User: What surface does this minibinder cover on its target, a DUF2691 domain-containing protein from Bacillaceae?

Target: MNKIGIYLEVPEDNYNLNIESILELFLKIENYNWRITENDVLAKINDDWETYRFLSGEKFGNGSNLKKELQEIDYYPIFLNLEAYQPEITILEIKNTPIYNISEFLNSKCSLKVVIIDCYEIAIFVKNIKDFPSIQQEILSQGYENFRFIDKSANWRFS

Starting binder: SGIKKITKEQQEELLRLLRSIKAKLYDKGSPETQEAFDKAEEYLEKGELSEEEREDLLSNMRQIIRYFVRKGESSENIDALPGILFKVRKYFF

Predicted starting complex, target first:
Amino acid sequence: MNKIGIYLEVPEDNYNLNIESILELFLKIENYNWRITENDVLAKINDDWETYRFLSGEKFGNGSNLKKELQEIDYYPIFLNLEAYQPEITILEIKNTPIYNISEFLNSKCSLKVVIIDCYEIAIFVKNIKDFPSIQQEILSQGYENFRFIDKSANWRFS
Amino acid sequence: SGIKKITKEQQEELLRLLRSIKAKLYDKGSPETQEAFDKAEEYLEKGELSEEEREDLLSNMRQIIRYFVRKGESSENIDALPGILFKVRKYFF
């Protein structure tokens, strides 16, 4: 089986993007430690736009803190790349894990990588997907558009 | 990937939106942000763009948004900017 991820687009009223809801289709966010490799976000706080960075701009953080921010912040990501790692994987090991393309992702210990661009394009790369039809149905039921699977042969570059 | 052309209706919509914002914000921008407005308008007037030009259009739009958000410009004056960026991505990509 060559499918390793999904691609989807936020509908025209993009203010309904719910990153937590999408990620929780694949894993429990709080059970992982996270690396943020792109962290360029806008947030609307008390009706004002502000520049924002998840995890206070740190490159690494625990999933409980990330989940809380995903629930509480009214975000608009310009560039946001998140990587999930099992808790036994050390920060040193993560730092020594370059992920610039699909091959590097597949050879890494990263469980899931999500790439979000301009609050519109969303790509999720994940290992061991077991229930693609259920995931596809749920994504479409949430109103996301242009859903397609990503396979190993795709030429994706991560930042 | 290759050259993309937006419809005349999409082009007119994007230009109207950009020009409305430019009228409010251009003179408040840095020289670099004013250049970003000018480049974005030039690309939208062209309407048929290579992949490199589409990426540069996005880059200029992101610069405009970041600049005015960082300066604390009122939401009322900048609320349309993310929507323009969204539509550029939708129409050209």

Expert: It covers strands and adjoining loops where aromatic residues, including Trp49, Tyr76 and Tyr120, lie among acidic ones, including Glu12, Asp40, Asp118 and Glu121. Binder helices 3 and 4 make the contacts. All structures and effects here come from computational prediction, so real binding may differ.

User: Call the best design so far the parent. What does R89K do to its affinity?

Expert: It sharply reduces predicted affinity. Binder Arg89, on helix 4, lies against target Ile117 and Tyr120 and forms salt bridges with Asp118 and Glu121. The mutant cannot be placed reliably, suggesting that positive charge alone is not enough here.

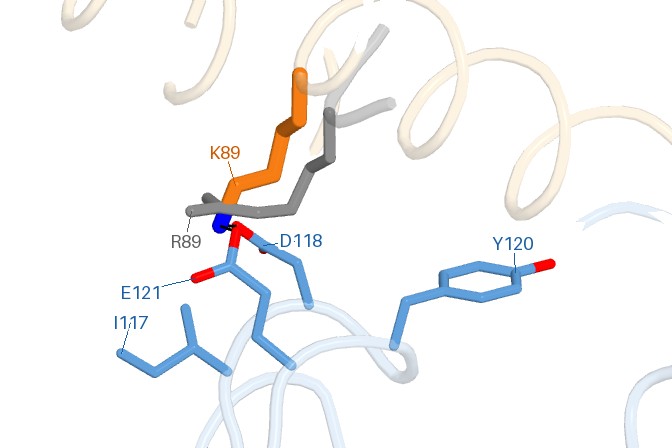
R89K, with the old side chain gray, the new one orange, and target Ile117, Asp118, Tyr120 and Glu121 blue. Here and below, any dashes link polar atoms that lie close in one sampled model; only those that persist from model to model count as bonds in the text.

User: Is L85G+K90R a favourable change?

Expert: It is predicted to be neutral, so the parent stays. On helix 4, Gly85 gives up most of leucine's contact with target Asp118. Arg90 pairs with target Glu9 in place of lysine's contacts with Glu12 and Tyr120, and a backbone hydrogen bond to target Tyr76 disappears. The new salt bridge may offset the losses.

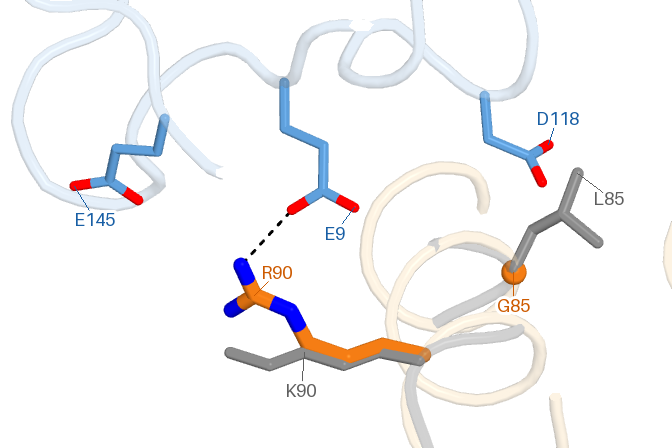
L85G+K90R near target Glu9 and Asp118, with the old binder overlaid on the new pose.

User: Might V69L+K90I bind more poorly?

Expert: Yes, much poorer binding is expected. Binder Val69, on helix 3, nestles against target Leu42, Trp49, Glu50 and Thr51, while Lys90 pairs with target Glu12. Leucine may crowd its site and isoleucine removes a charge, but there is no dependable structure to show which matters.

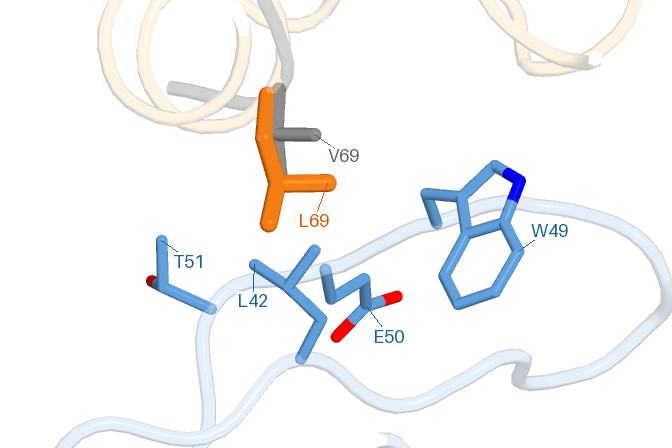
V69L overlaid on the parent's pose, beside target Leu42, Trp49, Glu50 and Thr51.

User: What does I78Q+D79E do to affinity?

Expert: It reduces modelled affinity. On helix 4, Gln78 still touches target Trp49, as isoleucine does. Glu79, however, loses aspartate's salt bridge to target Lys44 and hydrogen bond to Trp49. Either that loss or the more polar residue at 78 could be responsible.

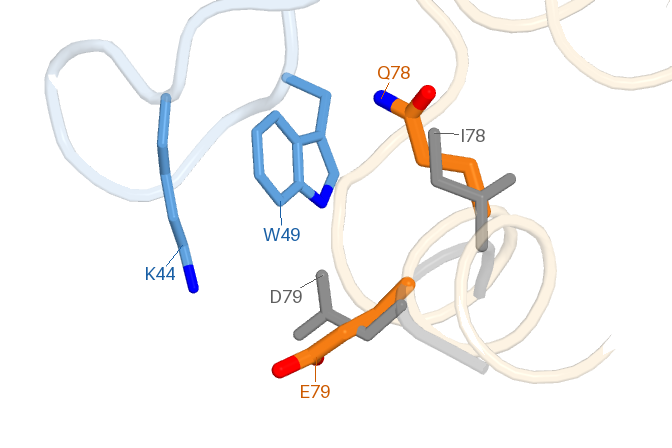
I78Q+D79E beside target Lys44 and Trp49.

User: Is R62E+L85I favourable for binding?

Expert: No, it is predicted to be very unfavourable, with no clear binding arrangement. Binder Arg62, on helix 3, rests on target Ile78 and Phe79 and pairs with Asp118, which binder Leu85 also touches. Glutamate probably repels that aspartate, though Ile85 may contribute.

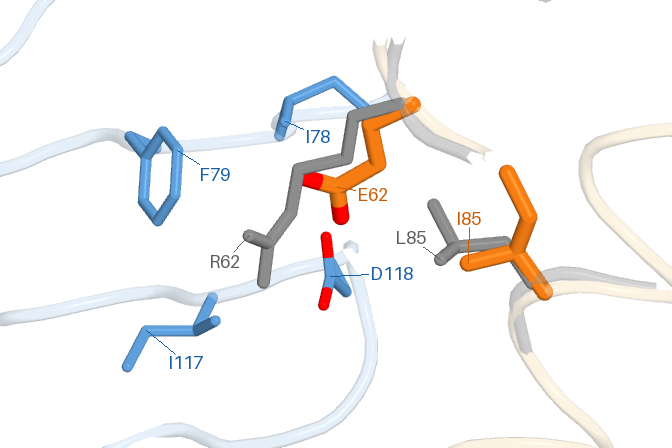
R62E+L85I overlaid on the parent's pose, near target Ile78, Phe79 and Asp118.

User: Might F86L+R89P bind more weakly?

Expert: Yes, far weaker binding is expected, and the mutant's placement is uncertain. Binder Phe86 normally covers target Val10, Glu12 and Tyr120. Leucine offers less surface, while proline cannot make Arg89's salt bridges and may distort helix 4.

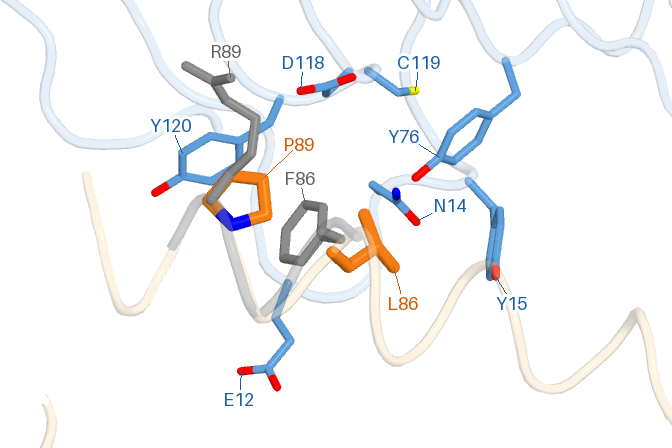
F86L+R89P overlaid on the parent's pose, near target Glu12, Asp118 and Tyr120.

User: How does I78M+D79I affect affinity?

Expert: It lowers predicted affinity. Binder Met78 leaves target Trp49, and Ile79 settles against target Trp49 and Tyr76 without the Lys44 salt bridge. The binder shifts, and its Arg62 and Val69 lose some packing. New contacts along helix 3 apparently fail to compensate.

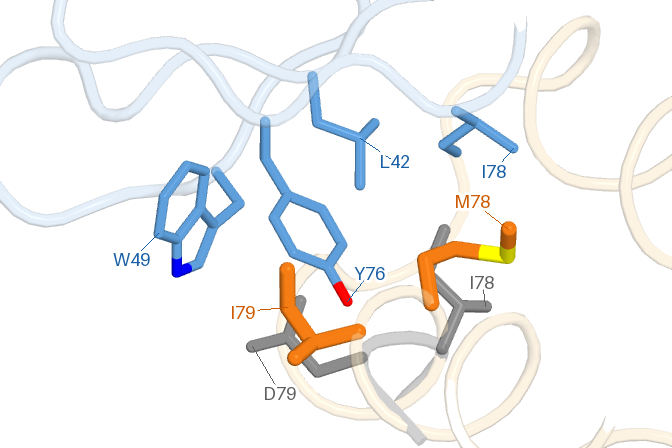
I78M+D79I near target Leu42, Trp49 and Tyr76, with the old binder overlaid on the new pose.

User: Is R62N a favourable substitution?

Expert: No, it is computed to be strongly unfavourable, and no convincing complex emerges. Asparagine is short and neutral, so the likely cost is arginine's reach across target Ile78 and Phe79 and its charge pairing with Asp118.

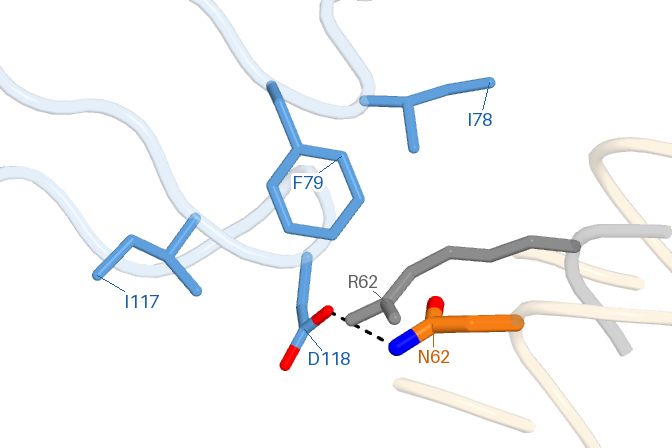
R62N beside target Ile78, Phe79 and Asp118.

User: Might P82I bind more poorly?

Expert: No, it is expected to bind far better, and it becomes the parent. Binder Pro82 touches target Trp49 and Tyr76. Isoleucine keeps both and reaches target Tyr15, although the backbone hydrogen bond to Tyr76 goes. It plausibly fills this aromatic patch more fully, and removing proline may steady helix 4.

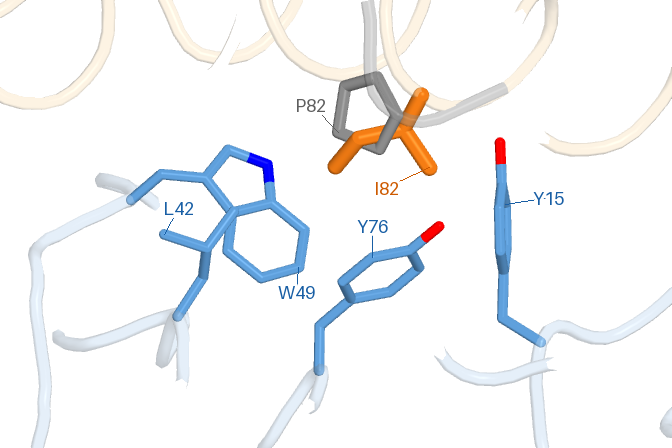
P82I among target Tyr15, Leu42, Trp49 and Tyr76.

User: What does R62I+K87Y do to affinity?

Expert: It greatly reduces predicted affinity. Binder Ile62 keeps contact with target Ile78 but loses Phe79 and Asp118. On helix 4, Tyr87 only leans on target Glu12, where lysine forms a salt bridge. Both substitutions remove a charge pair, so both may hurt.

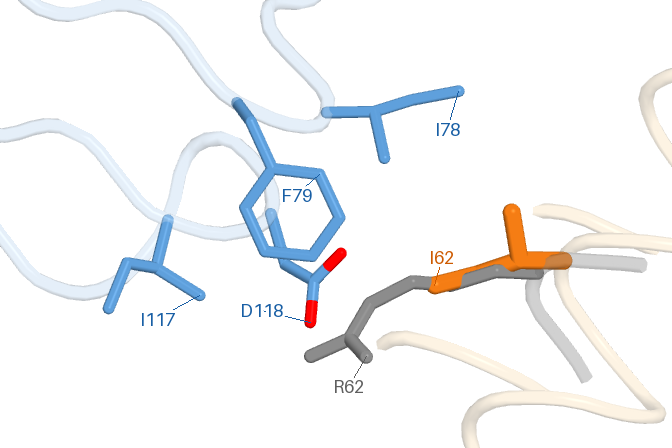
R62I beside target Ile78, Phe79 and Asp118.

User: Is D79W+R89K favourable?

Expert: No, it is modelled as very unfavourable. Binder Trp79 trades polar bonds to target Lys44 and Trp49 for packing against Trp49 and Tyr76, and binder Ile82 loses contact with that tyrosine. Lys89 keeps arginine's salt bridges here, but given its earlier result alone, the bulky tryptophan cannot take all the blame.

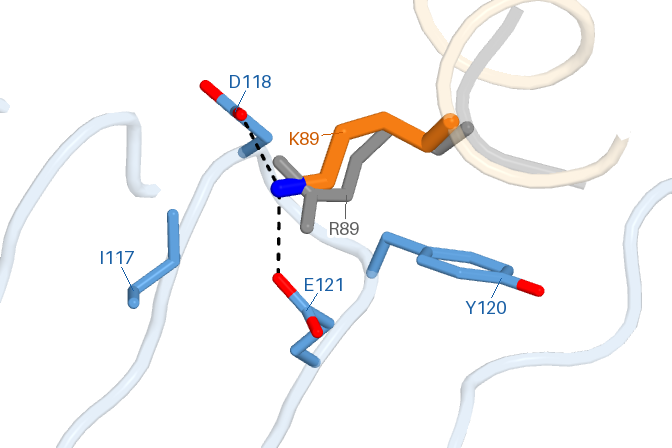
R89K beside target Asp118, Tyr120 and Glu121.

User: Might D79E+L85H bind less well?

Expert: No, better binding is predicted, and both substitutions join the parent. Binder Glu79 retains the bonds to target Lys44 and Trp49 and adds packing against that ring. Where Leu85 simply touches target Asp118, His85 contacts and hydrogen bonds to both it and target Tyr76. Histidine seems suited to these polar partners, though neither substitution is tested alone.

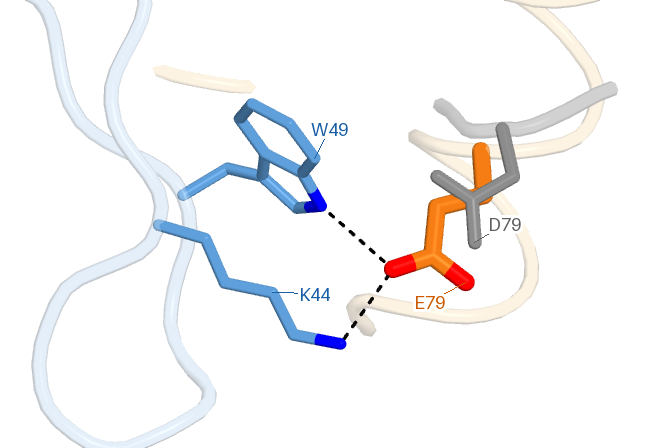
D79E beside target Lys44 and Trp49.

User: What does F86V+K90Y do to affinity?

Expert: It cuts computed affinity sharply. In this parent, Phe86 spans target Val10, Pro11, Glu12, Tyr15, Cys119 and Tyr120, whereas valine reaches only Glu12 and Tyr15. Binder Tyr90 loses lysine's salt bridge to target Glu12 and contact with Tyr120. Both changes probably loosen the hold on this region.

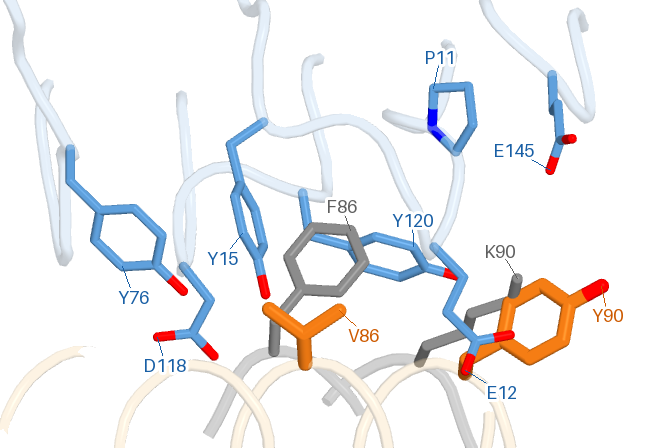
F86V+K90Y near target Pro11, Glu12, Tyr15 and Tyr120.

User: Is S75Y+K90N a favourable change?

Expert: No, the prediction is strongly unfavourable. Ser75, on helix 4, hydrogen bonds to the backbone of target Asp47. Tyrosine instead bonds to target Lys44 and lies against Asp47 and Trp49. Meanwhile, binder positions 87 and 90 both lose their salt bridges to target Glu12, which may outweigh the added packing.

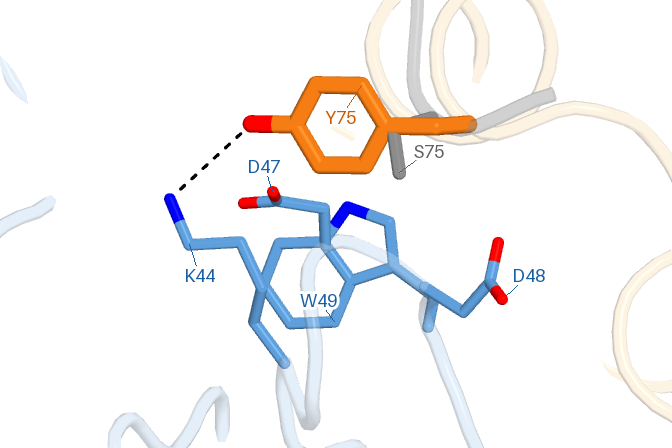
S75Y beside target Lys44, Asp47 and Trp49.

User: Might V69S+K90I bind more poorly?

Expert: Yes, much poorer binding is expected. Binder Ser69 loses valine's packing against target Trp49 and Glu50. Ile90 still touches target Glu12 and Tyr120, but the glutamate again loses both lysine partners. Either loss could explain the drop.

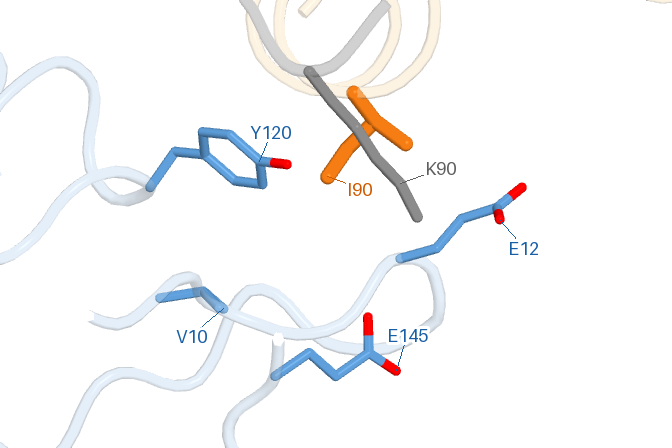
K90I near target Val10, Glu12 and Tyr120.

User: How does I78V+F86V affect affinity?

Expert: It greatly lowers predicted affinity. Binder Val78 stays against target Trp49, but Val86 gives up phenylalanine's broad contact and merely grazes target Tyr76. That points toward the missing ring, without isolating it.

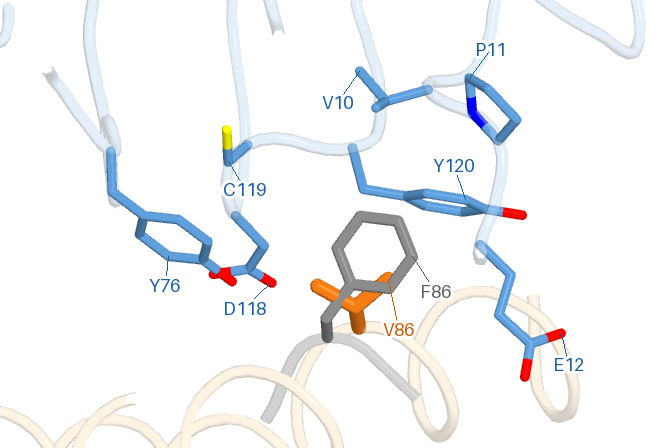
F86V near target Val10, Glu12, Tyr76 and Tyr120.

User: Is L58I+R66K favourable?

Expert: Yes, it is predicted to be favourable, and this mutant becomes the parent. On helix 3, Ile58 sits against target Asp118, which leucine hardly reaches, while Lys66 preserves arginine's salt bridge to target Asp40. The closer fit may help, but the two effects cannot be separated.

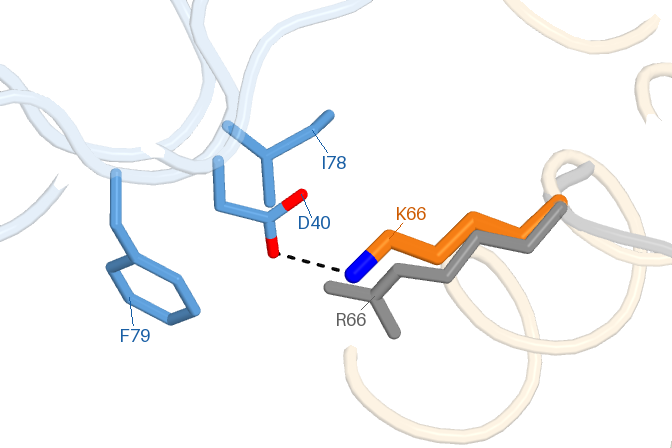
R66K beside target Asp40, Ile78 and Phe79.

User: Might V69M+R89G bind more weakly?

Expert: Yes, far weaker binding is expected. Binder Met69 keeps valine's contacts and adds target Thr51, but Gly89 loses the salt bridges to target Asp118 and Glu121. Binder Glu79 also parts from target Trp49. Losing arginine is the likelier cause, although methionine may contribute.

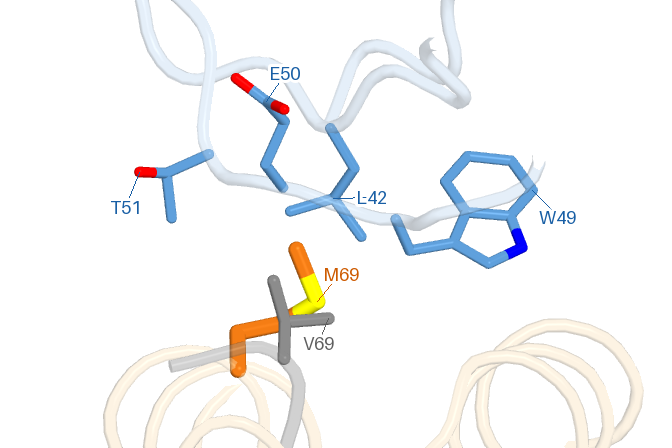
V69M beside target Leu42, Trp49, Glu50 and Thr51.

User: Which design is best overall?

Expert: The one carrying L58I+R66K+D79E+P82I+L85H. It is predicted to bind far better than the start, with a confidently modelled interface.

Final binder: SGIKKITKEQQEELLRLLRSIKAKLYDKGSPETQEAFDKAEEYLEKGELSEEEREDLISNMRQIIKYFVRKGESSENIEALIGIHFKVRKYFF

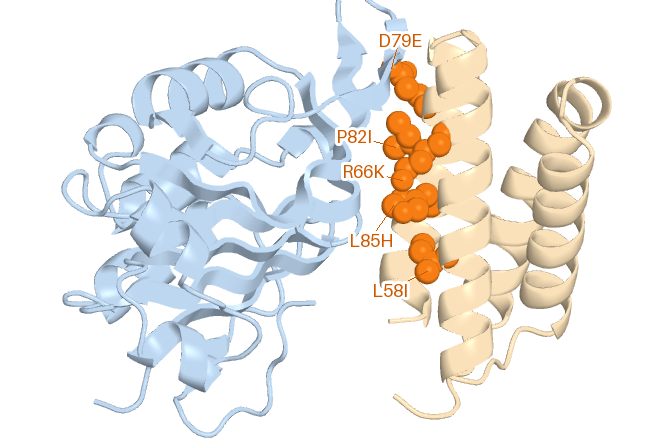
The final complex, with the target pale blue, the binder pale orange and the substituted side chains as orange spheres.

User: What does this target want from a binder?

Expert: The predictions favour positive side chains facing its acidic residues. The clearest cases are binder Arg62, against target Asp118, and binder Arg89, against target Asp118 and Glu121, since a single substitution at either is very costly. Binder Lys66 pairs with target Asp40, as do binder Lys87 and Lys90 with target Glu12.

They also favour hydrophobic packing: binder Val69, Ile78 and especially Ile82 around target Trp49, and binder Phe86 across target Val10, Pro11 and Tyr120. Binder Ser75, Glu79 and His85 supply hydrogen bonds, and Ile58 adds packing, though the evidence for these four comes from paired substitutions.

The predictions argue against replacing either arginine, even with lysine at 89, and against proline at 82. More tentatively, they disfavour shrinking Phe86, removing the positive charge at 90, or putting a hydrophobic residue at 79.